A helical protein surface that mixes oily and charged side chains poses a double chemical problem. A binder has to shield methionines, isoleucines and phenylalanines from water, yet offer any polar group it covers something in return for the water it displaces. The site here, on the UPF0342 protein MGAS2096_Spy0691 from Streptococcus pyogenes, was such a surface, and the binder was a 120-residue nanobody. All structures and changes in binding described here were computed, not measured.

The target sequence: MSQEIYDYANQLERAVRALPEYQKVLEVKEAIQADASASELFDEFVAMQEKIQGMMQSGQMPTAEEQTSIQELSQKIEANDQLKAYFEAQQALSVYMSDIERIVFAPLKDLVK

The starting nanobody: EVQLVESGGGVVQPGRSLRLSCAASGFTVSSFEQHWVRQAPGKGLEWIGWIRHNGTTDYNPSLKSLVTISRDDSTNTLYLQMNSLRAEDTAIYYCARPFEFLGPYFLEYWGKGTLVTVSS

The predicted pose of the binder on its target:
Amino acid sequence: MSQEIYDYANQLERAVRALPEYQKVLEVKEAIQADASASELFDEFVAMQEKIQGMMQSGQMPTAEEQTSIQELSQKIEANDQLKAYFEAQQALSVYMSDIERIVFAPLKDLVK
Amino acid sequence: EVQLVESGGGVVQPGRSLRLSCAASGFTVSSFEQHWVRQAPGKGLEWIGWIRHNGTTDYNPSLKSLVTISRDDSTNTLYLQMNSLRAEDTAIYYCARPFEFLGPYFLEYWGKGTLVTVSS
């Protein structure tokens, strides 16, 4: 393995940080952190997402009571302009990153043809 | 306006294969993560797996060797292929889509489900 592949990986990491989509997420996240009520709601979302992700990775699903809590949380988020902007920007970045992932893994996909 | 309609359930013999469909309307299936979930009689919901908008999949570790999720973007349809069916696979099978803005784990839209009964 040449050192060149690692140099390209480091360059890609820097290019990702320079993406307008990445910078937009940072901008909105800073605005959320400067607003106490938005920051508290963001923390609540992160905690719930981690809980549900862990449940799904073990094959479980939220209970009916937990789904009600998710519905209530989503309504609060949709009513908050900063959180709404954050998640819209995250989705744009996620689409970009999935395209990069597809390109990077294409050689491995070709090997199983 | 978002709707998910499962189909393809029914009575099937053990050891056979079955493909379920989930017809989506009101959104483009490639724009969201799509999940399959099941509920056996008297049991809680069990996550089967998902397909991401870029086409990659992950599965419940206990079901991984038995199931495959796929998608046909031209018909806006999600599929669940199940192989080597066992009596314990008897369940109502649901497809589900997450909230538009809250990432892939917060499921908002559910189909009515399709019943699969594995019985000789």
């Amino acid at each position: 393995m040449s050192q060149e592949i690692y140099d390209y990986a480091n360059q890609l990491e820097r290019a990702v940080r320079a993406l307008p989509e990445y910078q937009k997420v940072l901008e909105v996240k800073e605005a959320i952190q400067a607003d106490a009520s938005a920051s508290e709601l963001f923390d609540e979302f992160v905690a719930m997402q981690e809980k549900i992700q862990g449940m799904m990775q073990s094959g479980q699903m939220p209970t009916a009571e937990e789904q009600t809590s998710i519905q209530e949380l989503s309504q609060k988020i949709e009513a908050n302009d900063q959180l709404k902007a954050y998640f819209e920007a995250q989705q744009a970045l996620s689409v970009y990153m999935s395209d990069i992932e597809r390109i990077v893994f294409a050689p491995l996909k070709d090997l199983v043809k | 306006e978002v709707q998910l309609v499962e189909s393809g359930g029914g009575v099937v013999q053990p050891g056979r294969s079955l493909r379920l469909s989930c017809a989506a309307s009101g959104f483009t299936v490639s724009s969201f993560e799509q999940h399959w979930v099941r509920q056996a009689p008297g049991k809680g919901l069990e996550w089967i797996g998902w397909i991401r908008h870029n086409g990659t999949t992950d599965y419940n570790p206990s079901l991984k060797s038995l199931v495959t999720i796929s998608r046909d973007d031209s018909t806006n349809t999600l599929y669940l292929q199940m192989n080597s069916l066992r009596a314990e696979d008897t369940a109502i099978y649901y497809c589900a889509r997450p909230f538009e803005f809250l990432g892939p784990y917060f499921l908002e839209y559910w189909g009515k489900g399709t019943l699969v009964t594995v019985s000789s």

Residues are numbered sequentially along each chain, with no antibody numbering scheme. In the starting model, the binder's third binding loop, CDR3, lay against the target's helices, while CDR2 reached target Val95, Ser98 and Glu101. Binder framework residues Val37, Leu45, Trp47 and Trp110 gathered around Met61 in a target loop. Each design was made from, and compared with, the best one so far, called the incumbent.

The first design, F101L/Y105N, was predicted to associate with the target far less readily than the starting nanobody. Both edits removed aromatic rings from CDR3. Binder Phe101 had touched target Glu88, while binder Tyr105 had rested on target Gln49, Ile52, Gln53 and Met56 and hydrogen-bonded to Gln53. The variant could not be placed reliably, and neither edit could be blamed on this result alone.

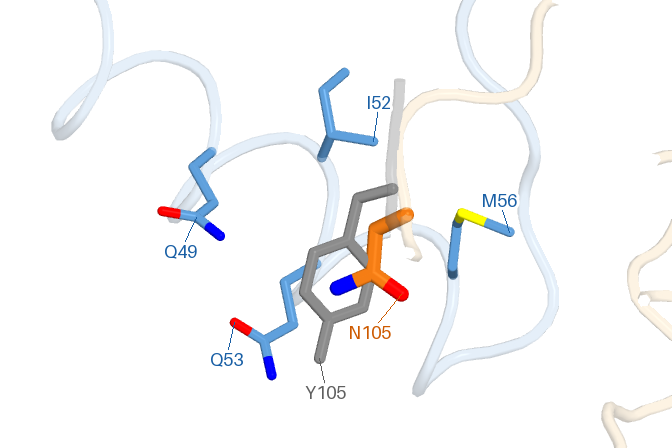
Y105N, with the old side chain in gray, the new one in orange, and target Gln49, Ile52, Gln53 and Met56 in blue. Only one of the repeated predictions is pictured each time, with dashes for its possible hydrogen bonds; only those that persist from model to model count as bonds in the text.

With N54L, in CDR2, the nanobody was expected to bind about as tightly as the incumbent. Binder Asn54 had touched target Ser98 and hydrogen-bonded to target Glu101. Leucine cannot make that side-chain bond, but it leaned against Glu101 instead, perhaps a roughly even trade. The edit was not kept.

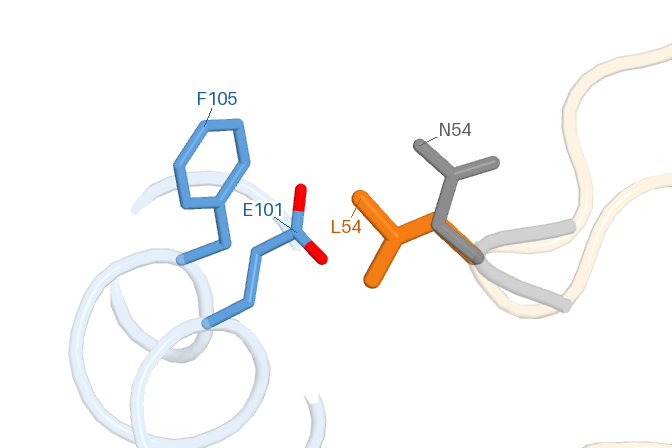
N54L beside target Glu101 and Phe105, with the old binder laid onto the new pose.

The CDR3 edit F106V underperformed the incumbent in the predictions. Binder Phe106 had sat in a largely hydrophobic pocket formed by target Phe45, Met48, Gln49, Ile52, Ile70 and Leu73. Valine is also oily, but probably too short to reach across that space, although no dependable structure emerged to show this.

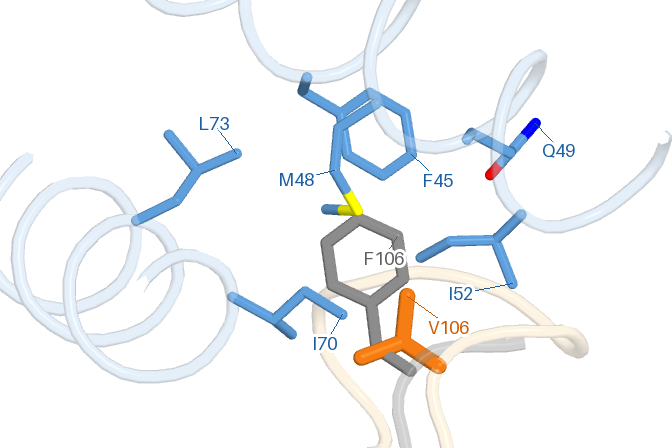
F106V among target Phe45, Met48, Gln49, Ile52, Ile70 and Leu73.

In the modelled complex, the F101L/Y105L design bound far less favorably than the incumbent. Binder position 105 now offered a hydrophobic side chain to the patch around target Ile52 and Met56, yet the pose was as uncertain as with asparagine. The accompanying change at binder position 101, opposite target Glu88, again left the cause ambiguous.

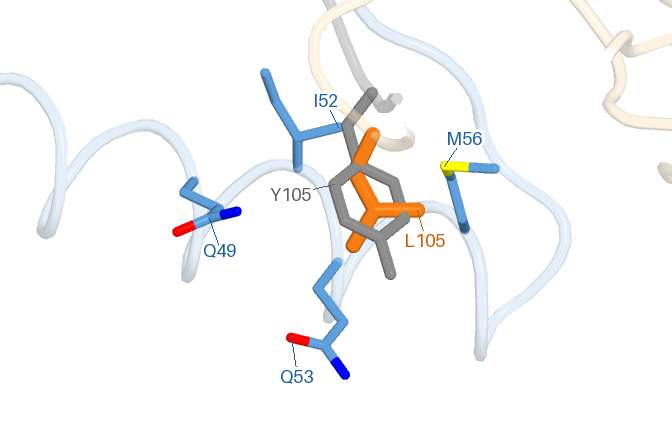
Y105L facing target Gln49, Ile52, Gln53 and Met56.

The complex formed by the E33D/Y105L design was predicted to be far looser than the incumbent's. Binder Glu33, in CDR1, had made no lasting contact with the target, and aspartate preserved its charge. Suspicion therefore fell on the loss of the tyrosine's packing and hydrogen bond, though the model gave no trustworthy arrangement to inspect.

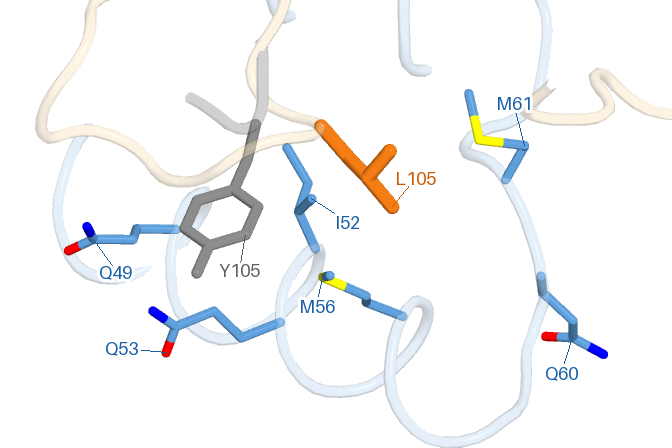
Y105L with target Gln49, Ile52, Gln53, Met56, Gln60 and Met61.

Taken alone, Y105L gave a design computed to bind far more weakly, again without a settled pose. This edit was thus enough to account for the losses in both pairs that contained it. Hydrophobic character apparently did not suffice against the target helix bearing Gln53: the flat ring, its hydroxyl, or both seemed to matter.

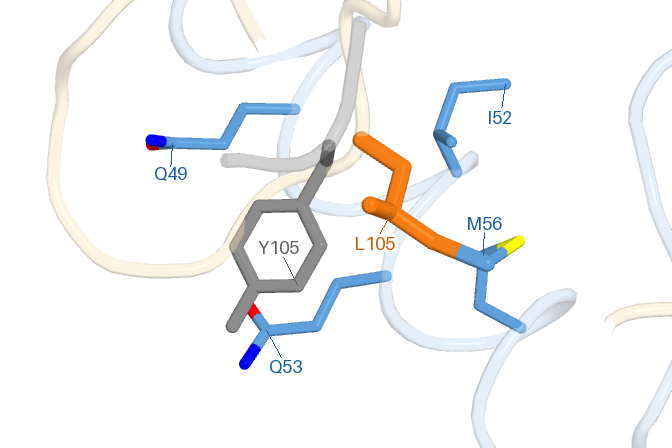
The single edit Y105L beside target Gln49, Ile52, Gln53 and Met56.

The F106Y design was predicted to associate less readily than the incumbent. It kept the ring that had occupied the pocket around target Phe45 and Ile70, and added a hydroxyl. Burying a hydroxyl without a partner is costly, which may explain the loss, but the variant's position was too uncertain to tell.

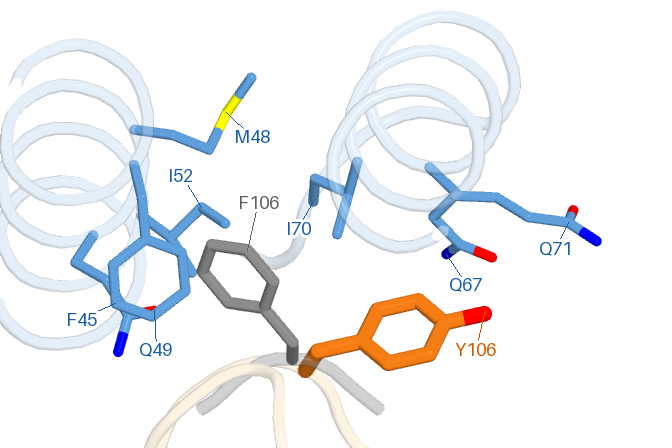
F106Y with target Phe45, Met48, Gln49, Ile52, Gln67, Ile70 and Gln71.

With H53A, in CDR2, the nanobody was expected to bind more loosely. Binder His53 had rested against target Val95, and alanine's lone methyl group presumably could not cover the same surface. No reliable pose was found, and the starting design remained the incumbent.

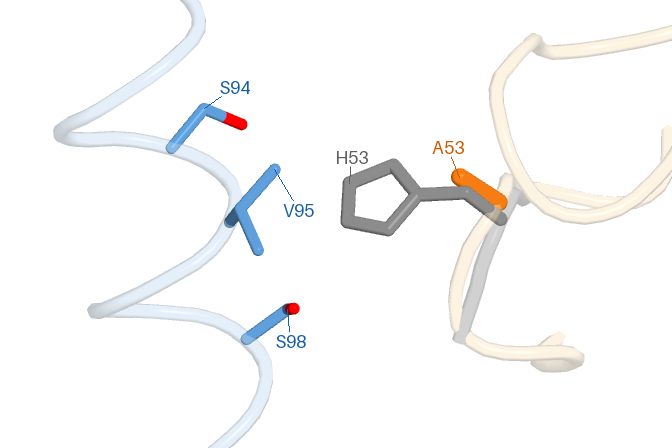
H53A near target Ser94, Val95 and Ser98, with the variant laid onto the earlier design's pose.

The H53R design outperformed the incumbent in the predictions and took its place. Where histidine had touched target Val95, binder Arg53 hydrogen-bonded to target Ser94. Elsewhere, binder Phe101 picked up contact with target Phe87. Together with the alanine result, this suggested that the position rewarded reach, with arginine's polar tip suiting the serine's hydroxyl.

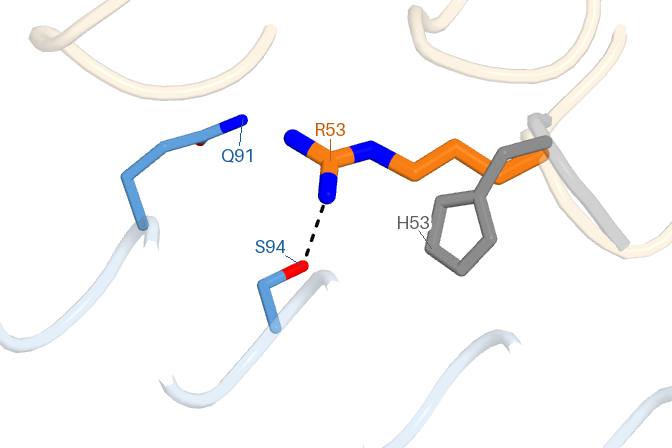
H53R beside target Gln91 and Ser94, with the old binder laid onto the new pose.

In the modelled complex, N54S/F101L bound more favorably than the new incumbent, and both edits were carried forward. Binder Ser54 kept asparagine's hydrogen bond to target Glu101 and added contact with target Arg102. Nearby, binder Thr56 gained a hydrogen bond to that same glutamate and touched target Phe105.

In CDR3, binder Leu101 met target Phe87, Glu88 and Gln91, just as phenylalanine had. The new contacts thus clustered in CDR2, where a smaller residue may have let the loop settle closer, but neither edit was tested alone and neither could take the credit.

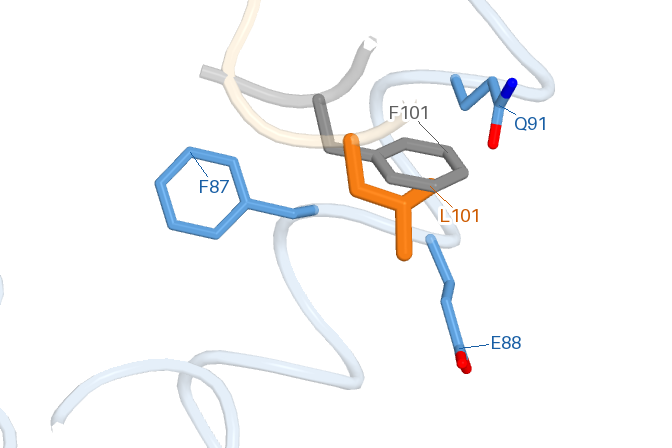
F101L against target Phe87, Glu88 and Gln91.

The complex bearing F99H, in CDR3, was predicted to be tighter, and this design became the incumbent. Binder Phe99 had lain against target Ser74, whereas histidine touched target Glu78 and hydrogen-bonded to it. A ring that can donate a hydrogen bond plausibly suited this acidic neighbor better than a plain hydrocarbon. Binder Tyr105 also recovered contacts with target Ile52 and Met56 seen in the starting model.

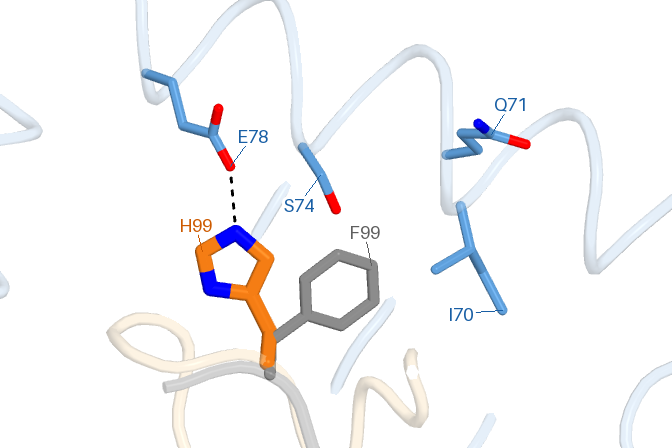
F99H near target Ile70, Gln71, Ser74 and Glu78.

All told, the L101E/F106E design was computed to bind far more weakly, with no credible pose. Binder Leu101 had touched target Glu88, so a glutamate there risked repulsion between like charges. The other glutamate replaced binder Phe106 in the oily pocket, where a charge would be expensive to bury. Either could have done the damage.

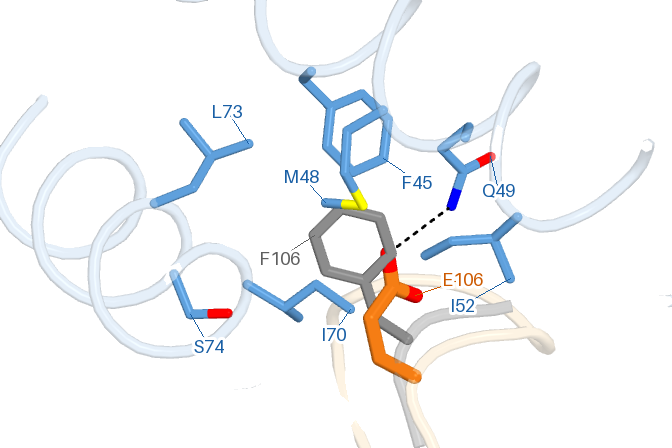
F106E among target Phe45, Met48, Gln49, Ile52, Ile70, Leu73 and Ser74.

With T56L, in CDR2, the nanobody was expected to bind more tightly, and the edit was kept. Binder Leu56 gave up threonine's hydrogen bond to target Glu101 but stayed in contact with both that residue and target Phe105. A larger hydrophobic surface against the aromatic ring probably outweighed a bond for which water could compete.

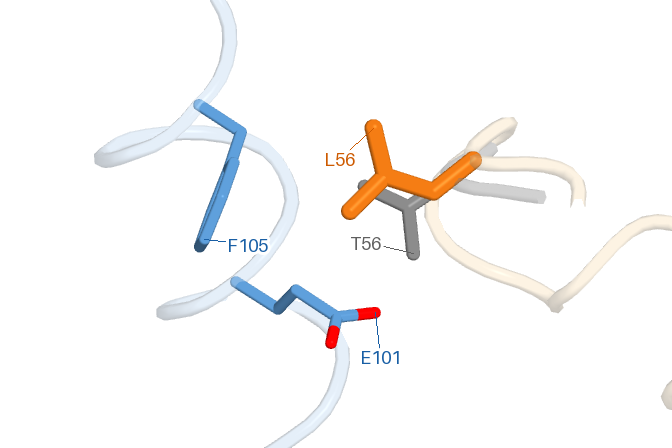
T56L against target Glu101 and Phe105.

The S54D/Y105E design underperformed the incumbent by a wide predicted margin. Binder Asp54 lost serine's contacts with target Glu101 and Arg102, perhaps repelled by the glutamate, while binder Glu105 only grazed target Ile52 in the patch that tyrosine had covered.

The whole nanobody also shifted. Binder Trp47 lost its backbone hydrogen bond to target Gly59, binder His35 left target Met56, and binder Val37 moved from target Met61 to Met56. New contacts from binder Gln39 and Leu45 to target Gln60 and Met55, respectively, evidently did not compensate.

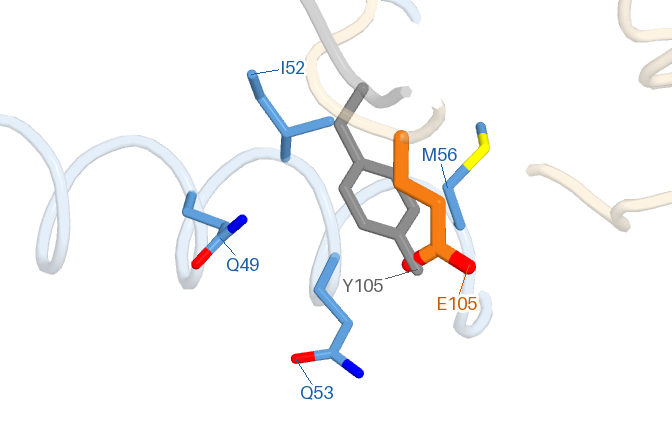
Y105E with target Gln49, Ile52, Gln53 and Met56.

In the modelled complex, Y105F bound about as favorably as the incumbent, which retained its tyrosine. Phenylalanine covered target Gln49, Ile52, Gln53 and Met56 as before, without the hydrogen bond to Gln53. Set beside the large loss with leucine, this pointed to the aromatic ring as the valuable part of binder Tyr105.

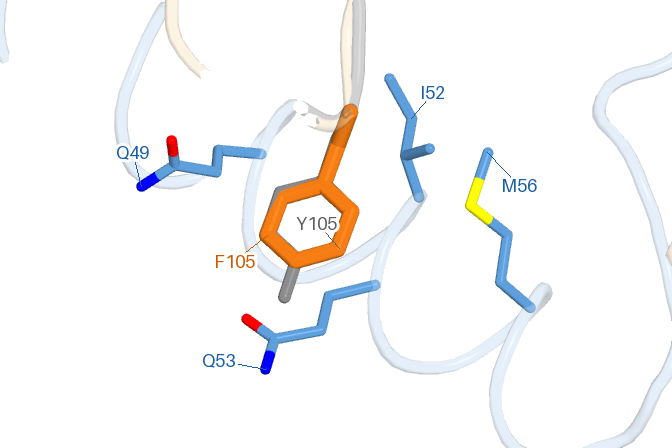
Y105F against target Gln49, Ile52, Gln53 and Met56.

The complex formed with E100T, in CDR3, was predicted to be about as tight as the incumbent's, and the edit was dropped. Glutamate and threonine alike only brushed target Gln91, so there was probably little to gain or lose. Binder His99 made added contact with target Glu78, to no clear benefit.

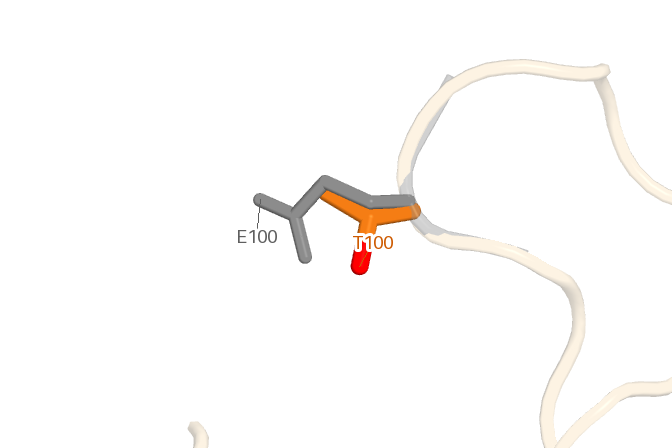
E100T, with no target residue close enough to be drawn.

Overall, the S54T/L56I design was computed to bind far more weakly. Neither CDR2 position held a steady contact any longer, where the pair had engaged target Glu101, Arg102 and Phe105. Threonine and isoleucine both branch right next to the backbone, which may have disturbed the loop's fit, though their effects were not separated. Contact between binder His99 and target Glu78, and a new backbone hydrogen bond between binder Glu100 and target Gln91, did not make up the loss.

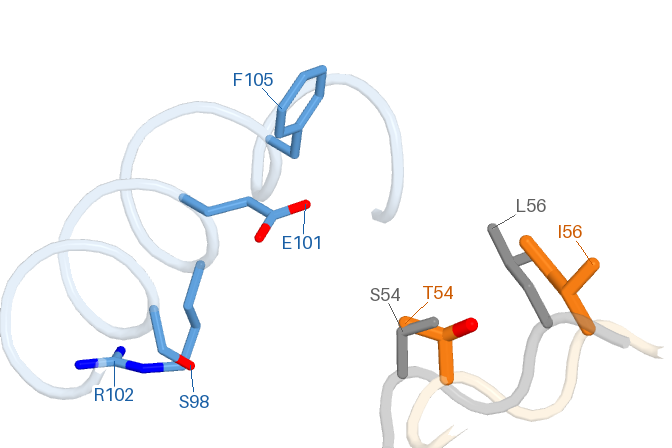
S54T/L56I near target Ser98, Glu101, Arg102 and Phe105.

The best design of the series therefore carried H53R/N54S/T56L/F99H/F101L. It ranked far above the start in predicted binding, and its interface was modelled with confidence.

Its sequence: EVQLVESGGGVVQPGRSLRLSCAASGFTVSSFEQHWVRQAPGKGLEWIGWIRRSGLTDYNPSLKSLVTISRDDSTNTLYLQMNSLRAEDTAIYYCARPHELLGPYFLEYWGKGTLVTVSS

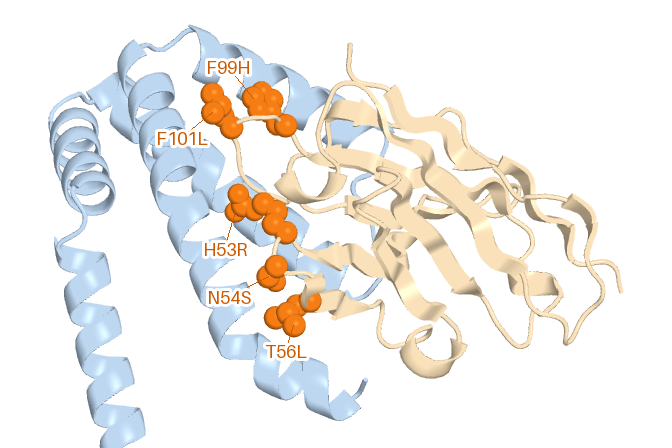
The whole final complex, with the target in pale blue, the binder in pale orange, and the side chains that differ from the start as orange spheres.

For this target, the predictions favored an aromatic core in the binder's CDR3: phenylalanine at 106 for the hydrophobic pocket, and tyrosine or phenylalanine at 105 to lie across target Ile52 and Met56. Binder Leu102 added packing on target Ile77 and Phe87, binder His35 and Leu107 met target Met56, and the framework enclosed target Met61, though none of these supporting positions was varied.

Around that core, the predictions favored side chains matched to their neighbors: histidine at binder position 99 for target Glu78, arginine at 53 for target Ser94, and leucine at 56 for target Phe105. Serine at binder position 54 and leucine at 101 were favored as a pair, with the serine hydrogen-bonding to target Glu101, which also formed a salt bridge with binder Arg52.

The changes to avoid, by the same predictions, were removing the ring at binder position 105, making 106 smaller or more polar, and cutting 53 back to alanine. Designs that put paired acidic residues at binder positions 101 and 106, or 54 and 105, also fared poorly, as did the seemingly conservative combination of threonine at 54 and isoleucine at 56.